# Fitting a minibinder to YbeY

The target is the endoribonuclease YbeY from Bacillota, a member of a bacterial enzyme family involved in ribosomal RNA maturation. The site spans several strands, a helix and nearby loops, mixing acidic side chains with hydrophobic ones.

Target sequence: MNKFYLDTDALEEAEKERLEGALEGAAAGDCDFVLELVLVDEEEIRRLNREVRGIDRVTDVLSFPSLDGIKGERLIADDHADELDEEDRLFLGSIAICEARAREQAEEYGHSYARELNYLTVHGVLHCLGYDHETEEEKREMREEEEKIMARMGLTR

Starting binder, 83 residues: RSVRYDYRRARILVLIHRQRYKAQGIDLRLKRLDNNPDLGADVVHPYRLRVRSADGREARATLPATPRELLAAIAEYVAAFRQ

Modelled complex:
Amino acid sequence: MNKFYLDTDALEEAEKERLEGALEGAAAGDCDFVLELVLVDEEEIRRLNREVRGIDRVTDVLSFPSLDGIKGERLIADDHADELDEEDRLFLGSIAICEARAREQAEEYGHSYARELNYLTVHGVLHCLGYDHETEEEKREMREEEEKIMARMGLTR
Amino acid sequence: RSVRYDYRRARILVLIHRQRYKAQGIDLRLKRLDNNPDLGADVVHPYRLRVRSADGREARATLPATPRELLAAIAEYVAAFRQ
């Protein structure tokens, strides 16, 4: 069983550990995995969105994968030596979440900010694992995986 | 703060621009330079930008103080490889 580690100041330790546990099994390999998570304001996420997507607009989450084409593949550390951290964990990418948008969406959906933050993090992690939602089949597959992980935490969106 | 240039934000910028330069045969990475036991409370920024061309040439640069300076440093180092 491969462990996920979230390198972040955005989550309380207990929340981080619960989310890390729920992510277990979302990818397989001979190493553990690490992702970075940051909270940003509306101005910063708008700038990042323009830089990465060419869209000068606030959004709720952006993902920045370190690896390409890895969905469904067994991840071997030696194939990705340049992405290993000092503890030989494989860096999968970074996730930026707009705090203000997450709070607004939590109110809209009728649940806590913590639940919304967990959902957006899971969404970002799956993007870094190569999931996408360009086609209807991709949307369904990604949604199913998101719901599976969220259910392990006792949360649904 | 001694690590005010948040390495996570620097990594994001490197990841964004790495895709742009990858098509040009340039590999950008943010590398932790050491598991050096000399790293303490007054640690100089432990990460550096690594620029590597397809032919194996490599340069390493200290992370600048701002995102704007980081983007300029990337462009400067890439230009040096193309000479």
């Amino acid at each position: 069983m491969n462990k996920f580690y979230l390198d972040t100041d955005a989550l309380e330790e207990a929340e981080k550990e619960r989310l890390e546990g729920a992510l277990e099994g979302a990818a397989a390999g001979d190493c553990d995995f690490v992702l970075e998570l940051v909270l940003v304001d509306e101005e910063e996420i708008r700038r990042l969105n323009r830089e990465v997507r060419g869209i000068d607009r606030v959004t709720d989450v952006l993902s920045f994968p370190s690896l390409d084409g890895i969905k469904g593949e067994r991840l071997i550390a030696d194939d990705h030596a340049d992405e290993l951290d000092e503890e030989d964990r494989l860096f999968l990418g970074s996730i930026a979440i707009c705090e203000a948008r997450a709070r607004e969406q939590a109110e809209e959906y009728g649940h806590s900010y913590a639940r919304e933050l967990n959902y957006l993090t899971v969404h970002g992690v799956l993007h870094c694992l190569g999931y996408d939602h360009e086609t209807e089949e991709e949307k369904r597959e990604m949604r199913e995986e998101e719901e599976k992980i969220m259910a392990r935490m006792g949360l649904t969106r | 703060r001694s690590v005010r240039y948040d390495y996570r934000r620097a990594r994001i910028l490197v990841l964004i621009h790495r895709q742009r330069y990858k098509a040009q045969g340039i590999d950008l990475r943010l590398k932790r330079l050491d598991n050096n036991p000399d790293l303490g409370a007054d640690v100089v920024h432990p990460y550096r930008l690594r620029v590597r061309s397809a032919d194996g040439r490599e340069a390493r640069a200290t992370l600048p103080a701002t995102p704007r300076e980081l983007l300029a440093a990337i462009a400067e180092y890439v230009a040096a490889f193309r000479q």

All structures and effects here come from computation, not experiment. Each variant is built on the running best and compared with it.

## The acidic loop and the hydrophobic patch

The thing to know about Asp27→Ser is that it is predicted to weaken the interaction with the target. The binder's Asp27, on its first strand, sits near the target's Asp82, so removing the charge might seem helpful. But serine makes no steady contact, and the binder's Arg9 and Lys31 lose hydrogen bonds to the target backbone. The aspartate may help organize nearby basic side chains. The starting design remains the running best.

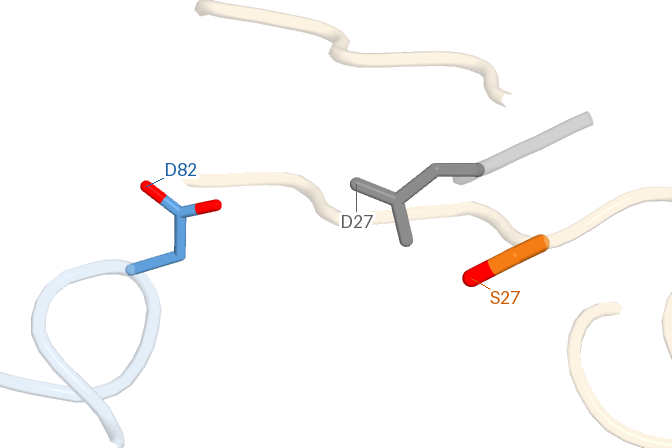
Asp27→Ser near the target's Asp82, with the old side chain gray, the new one orange and target residues blue. The close-ups each come from a single predicted structure, whose polar contacts are dashed; the text goes by what most predictions agree on, which may be fewer bonds.

Computationally, the binder carrying Leu15→Gln/Arg29→Asn binds very unfavorably compared with the running best. Leu15, on the binder's first helix, rests against the target's Phe64, Ser66 and Phe91, while glutamine keeps only Phe64. On the first strand, asparagine still touches the target's Asp82 but loses Arg29's salt bridges to Asp82 and Glu83. Either loss could contribute, and neither mutation is kept.

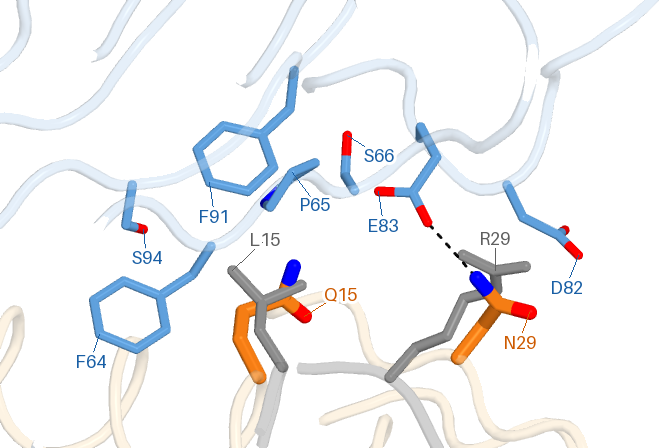
Leu15→Gln/Arg29→Asn with target residues including Phe64, Ser66, Asp82, Glu83 and Phe91.

## Arginines on the binder's helix and sheet

Annotation for Arg9→Asn: strongly affinity-reducing in the prediction. From the first helix, the binder's Arg9 forms a salt bridge with the target's Glu44 and a hydrogen bond to the backbone of Leu39. With the short, neutral asparagine, no reliable binding arrangement emerges. Arginine's reach and charge probably help anchor the helix, and it stays.

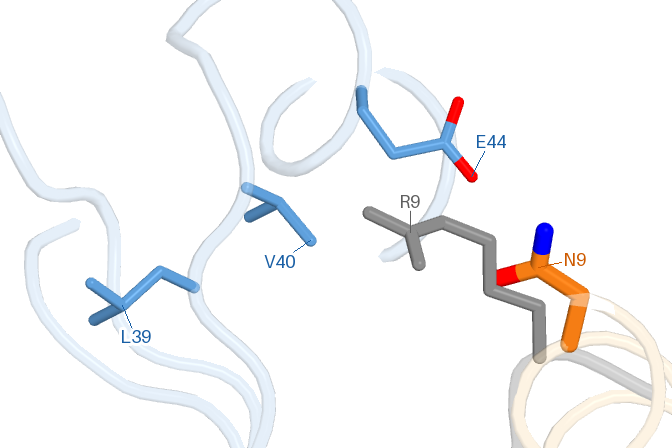
Arg9→Asn beside the target's Leu39, Val40 and Glu44.

Note on Arg11→Met: predicted binding goes down sharply. Arg11, on the same binder helix, pairs with the target's Glu36 and leans on Phe91. Methionine touches Glu36 and Val38 but cannot form a salt bridge, and the binder docks differently. That charge pair may help set the orientation, so a long side chain alone seems insufficient. The mutation is dropped.

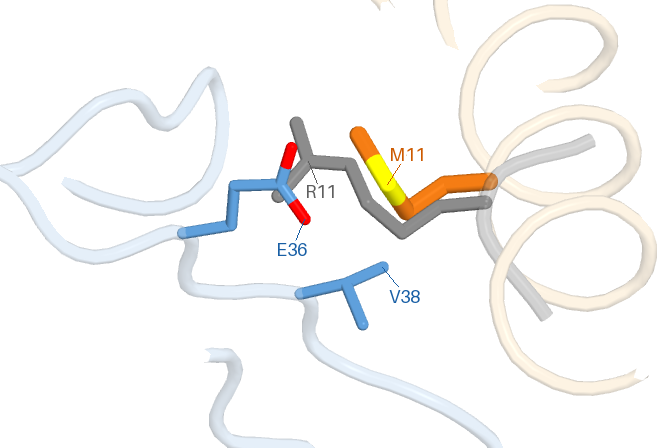
Arg11→Met with the target's Glu36 and Val38, the two binders superimposed.

According to the prediction, Arg29→Glu makes the binder worse at holding the target. Salt bridges to the target's Asp82 and Glu83 give way to a negative charge beside Asp82. New contacts from the binder's Ser2 and Tyr5 evidently do not compensate. This loop appears to prefer a positive partner, and Arg29 stays.

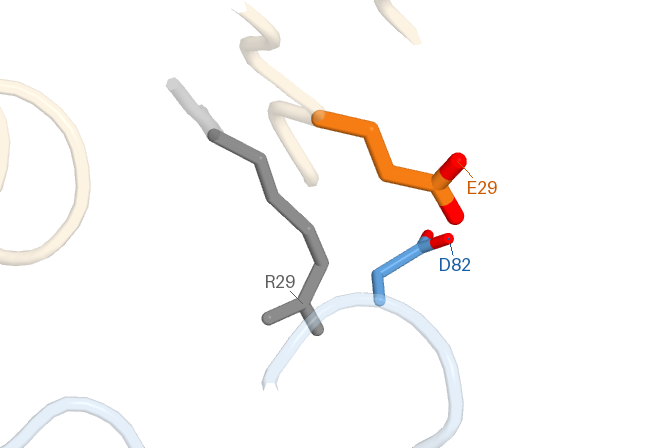
Arg29→Glu near the target's Asp82, the two binders superimposed.

The thing to know about Arg18→Phe/Asn35→Asp is that the pair greatly weakens the modelled interaction. Arg18, on the binder's first helix, hydrogen-bonds to the backbone of the target's Ser66 and pairs with Glu83. Phenylalanine can do neither and only grazes Ser66. In a binder loop, aspartate loses Asn35's faint contact with the target's Glu86. The arginine looks like the larger loss, though the two are not tested separately. Both mutations are discarded.

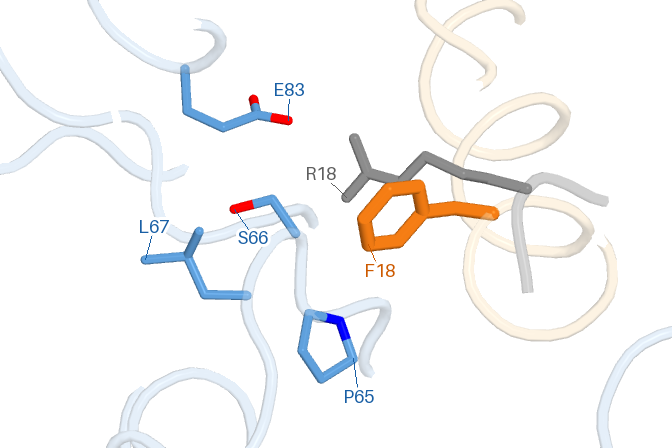
Arg18→Phe beside the target's Pro65, Ser66, Leu67 and Glu83.

## The surface around the target's Phe64

Computationally, the binder carrying Leu15→Thr falls far short of the running best. Like glutamine before it, threonine keeps the target's Phe64 but loses Ser66 and Phe91. This time the mutation stands alone, strengthening the inference that the patch needs leucine's nonpolar bulk. Leu15 stays.

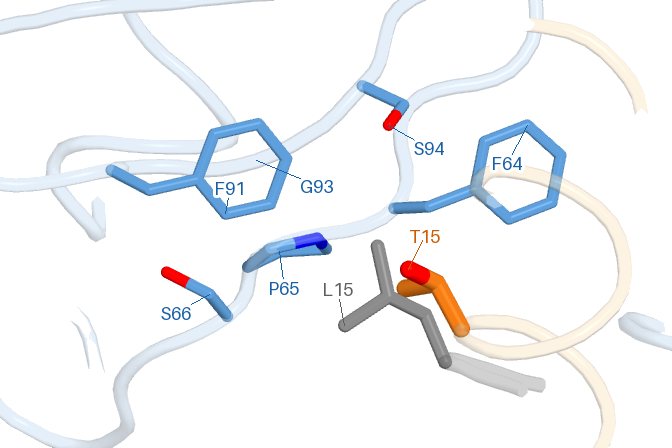
Leu15→Thr among target residues including Phe64, Ser66 and Phe91.

Annotation for Ile16→Phe: predicted to reduce affinity substantially. Both side chains reach from the binder's first helix to the target's Glu51, Val52 and Phe64, so the direct contacts do not explain the drop. Nearby, the binder's Ile12 loses the target's Ser94, and its His17 loses a hydrogen bond to Glu51. The larger ring may disturb how the helix sits. Isoleucine is retained.

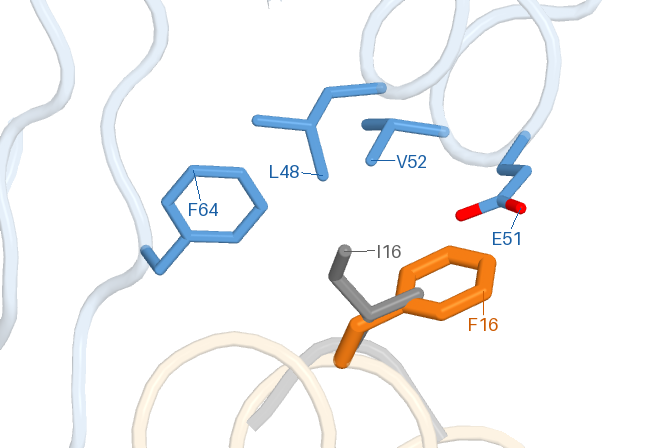
Ile16→Phe with the target's Leu48, Glu51, Val52 and Phe64.

## Along the target's helix

Note on Arg60→Glu/Leu71→Ile: computed binding goes up. Binder position 60, on the third strand, has no steady target contact in either form. Position 71, on the second helix, only brushes the target's Glu51 before and after. Elsewhere, the binder's Arg20 gains a salt bridge to Glu51, while its His17 and Lys31 lose hydrogen bonds. The benefit may be indirect and cannot be assigned to either mutation. This variant becomes the running best.

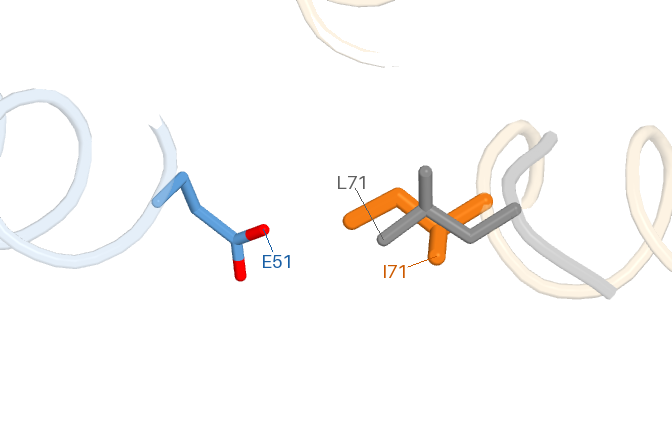
Leu71→Ile near the target's Glu51.

According to the prediction, Arg9→Met leaves the binder much worse at holding the target. As with asparagine, the model finds no dependable placement. Methionine offers length, but cannot reproduce the salt bridge to the target's Glu44 or donate a side-chain hydrogen bond to Leu39. Together, the two substitutions suggest that arginine's charged tip matters, and it is kept.

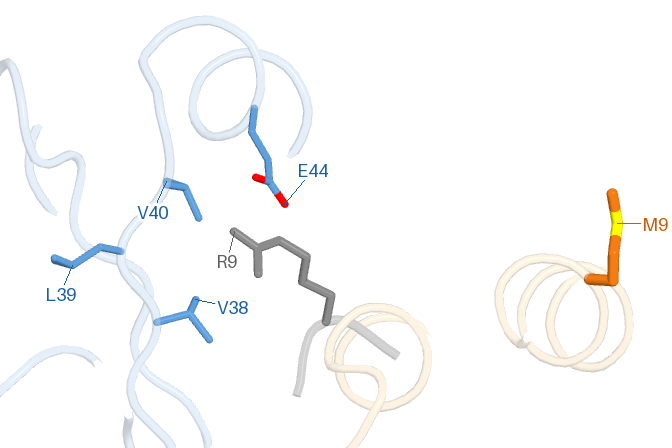
Arg9→Met overlaid on the earlier design's pose, with the target's Val38, Leu39, Val40 and Glu44.

The thing to know about Leu13→Glu is that it strengthens the predicted interaction. Leu13, on the binder's first helix, hardly reaches the target's Leu48, whereas glutamate forms a salt bridge with Arg47. That pairing plausibly outweighs its closeness to the target's Glu44 and Glu51. The binder's Arg9 also loses its hydrogen bond to Leu39, suggesting that this particular bond is dispensable. Glu13 joins the running best.

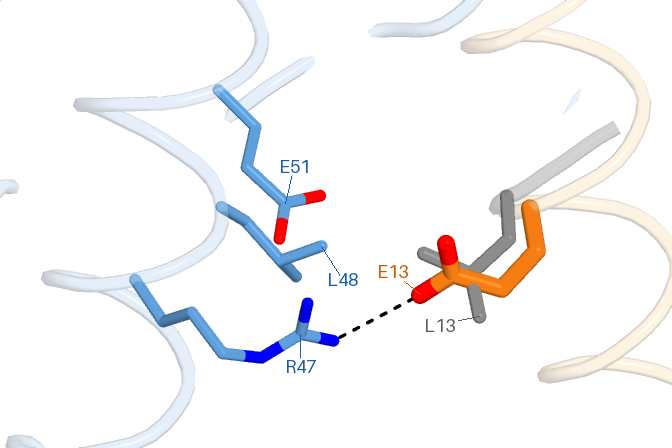
Leu13→Glu beside the target's Arg47, Leu48 and Glu51.

## In and around the contact face

Computationally, the binder carrying Pro37→Gly compares very poorly with the running best. Neither residue makes steady target contact from this binder loop. Elsewhere, the binder's Arg11 and Arg50 lose packing against the target's Glu36 and Asp82, respectively. Swapping rigid proline for flexible glycine may loosen the scaffold, although the contacts cannot establish that. Proline stays.

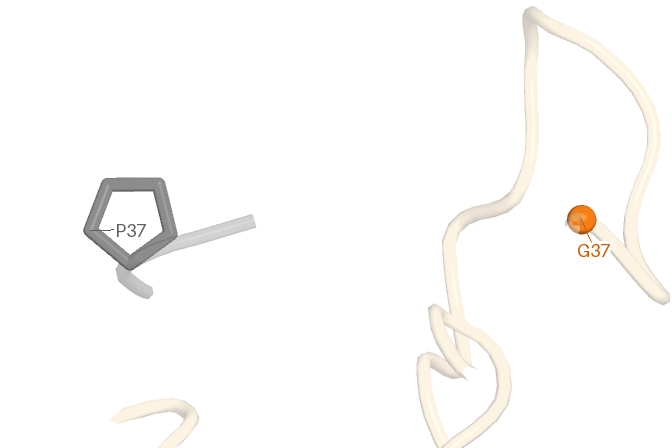
Pro37→Gly with the two binders superimposed and no target residue close enough to draw.

Annotation for Ala80→Arg: roughly affinity-neutral in the model. Neither side chain engages the target from this spot on the binder's second helix. Extra positive charge apparently offers little without a partner in reach, and the mutation is not adopted.

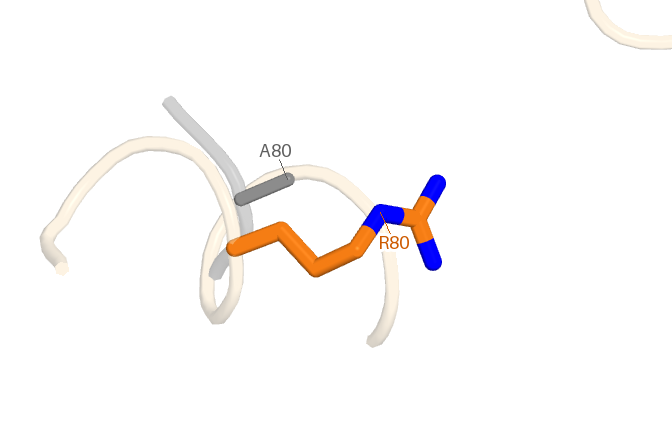
Ala80→Arg, with no target residue near enough to show.

Note on Ala10→Phe: expected binding goes up. Neither residue has a steady target contact, but neighbors on the binder's first helix gain some. Tyr5 and Gln19 hydrogen-bond to the backbones of the target's Leu39 and Val52, respectively, and Arg9 settles against the target's Val38. The ring may adjust the helix's position indirectly. Phe10 is carried forward.

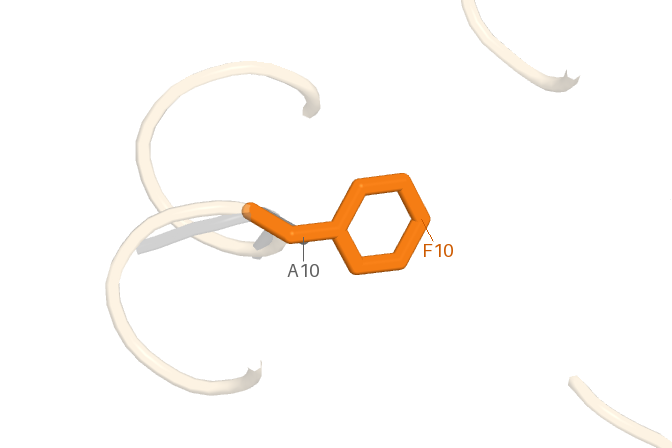
Ala10→Phe, with no target residue within drawing range.

According to the prediction, Arg8→Gln/Arg29→Glu loosens the binder's hold on the target. Arg8, on the first helix, forms salt bridges with the target's Asp7 and Asp9, hydrogen-bonds to the Asp7 backbone, and touches Thr8, Glu36 and Val38. Glutamine keeps only Glu36, although the binder's Arg4 picks up a salt bridge to Asp9. Glu29 again loses the pairing with the target's Glu83 and sits near Asp82. Since Arg29→Glu was unfavorable alone, the cost of losing Arg8 is unresolved. Both arginines stay.

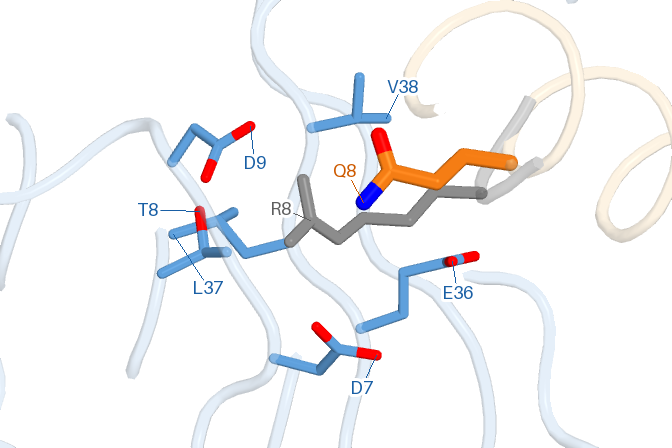
Arg8→Gln with target residues including Asp7, Thr8, Asp9, Glu36 and Val38.

The thing to know about Gln19→Ile is that it leaves the predicted interaction about the same. On the binder's first helix, a hydrogen bond to the backbone of the target's Val52 is exchanged for nonpolar contact with Val52 and Phe64. The trade appears even, and Gln19 remains.

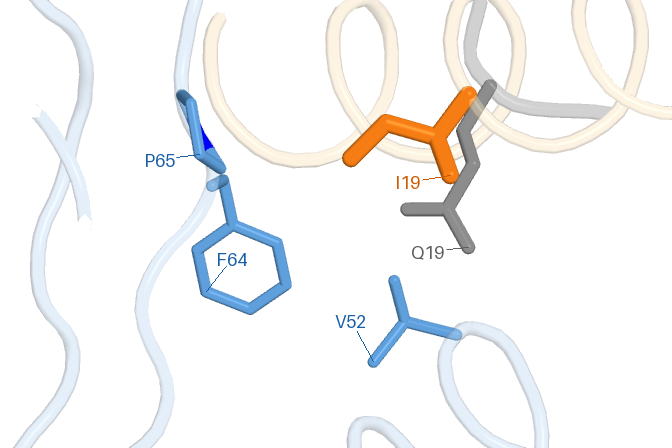
Gln19→Ile beside the target's Val52, Phe64 and Pro65.

## The whole interface

The best design overall carries Ala10→Phe/Leu13→Glu/Arg60→Glu/Leu71→Ile. It is predicted to bind far better than the starting design, with a confidently modelled interface.

Final sequence: RSVRYDYRRFRIEVLIHRQRYKAQGIDLRLKRLDNNPDLGADVVHPYRLRVRSADGREAEATLPATPRELIAAIAEYVAAFRQ

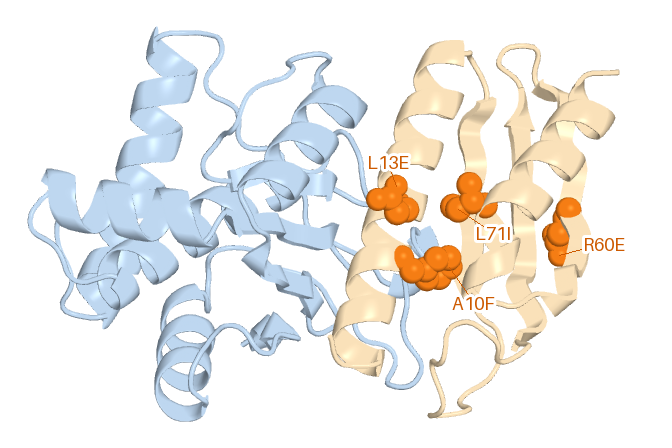
The final complex, with the target pale blue, the binder pale orange and side chains that differ from the start as orange spheres.

The predictions favor a binder helix with a hydrophobic center flanked by arginines. The binder's Ile12, Leu15 and Ile16 cover the target's Phe64, with Leu15 also reaching Phe91. Arg9 and Arg11 supply positive partners for the target's Glu44 and Glu36. The binder's Arg8 and Arg18 meet Asp7, Asp9 and Glu83 on the target, though neither is tested alone.

On the binder's sheet, the favored arrangement keeps Arg29 facing the target's Asp82–Glu83 loop and retains Asp27 nearby. Glutamate suits binder position 13, where it can reach the target's Arg47, while position 19 accepts glutamine or isoleucine. Phe10 and the Glu60/Ile71 pair seem to help indirectly.

The predictions argue against neutral replacements at binder positions 9 and 11, polar residues at 15, phenylalanine at 16, a negative charge at 29, and glycine in place of Pro37.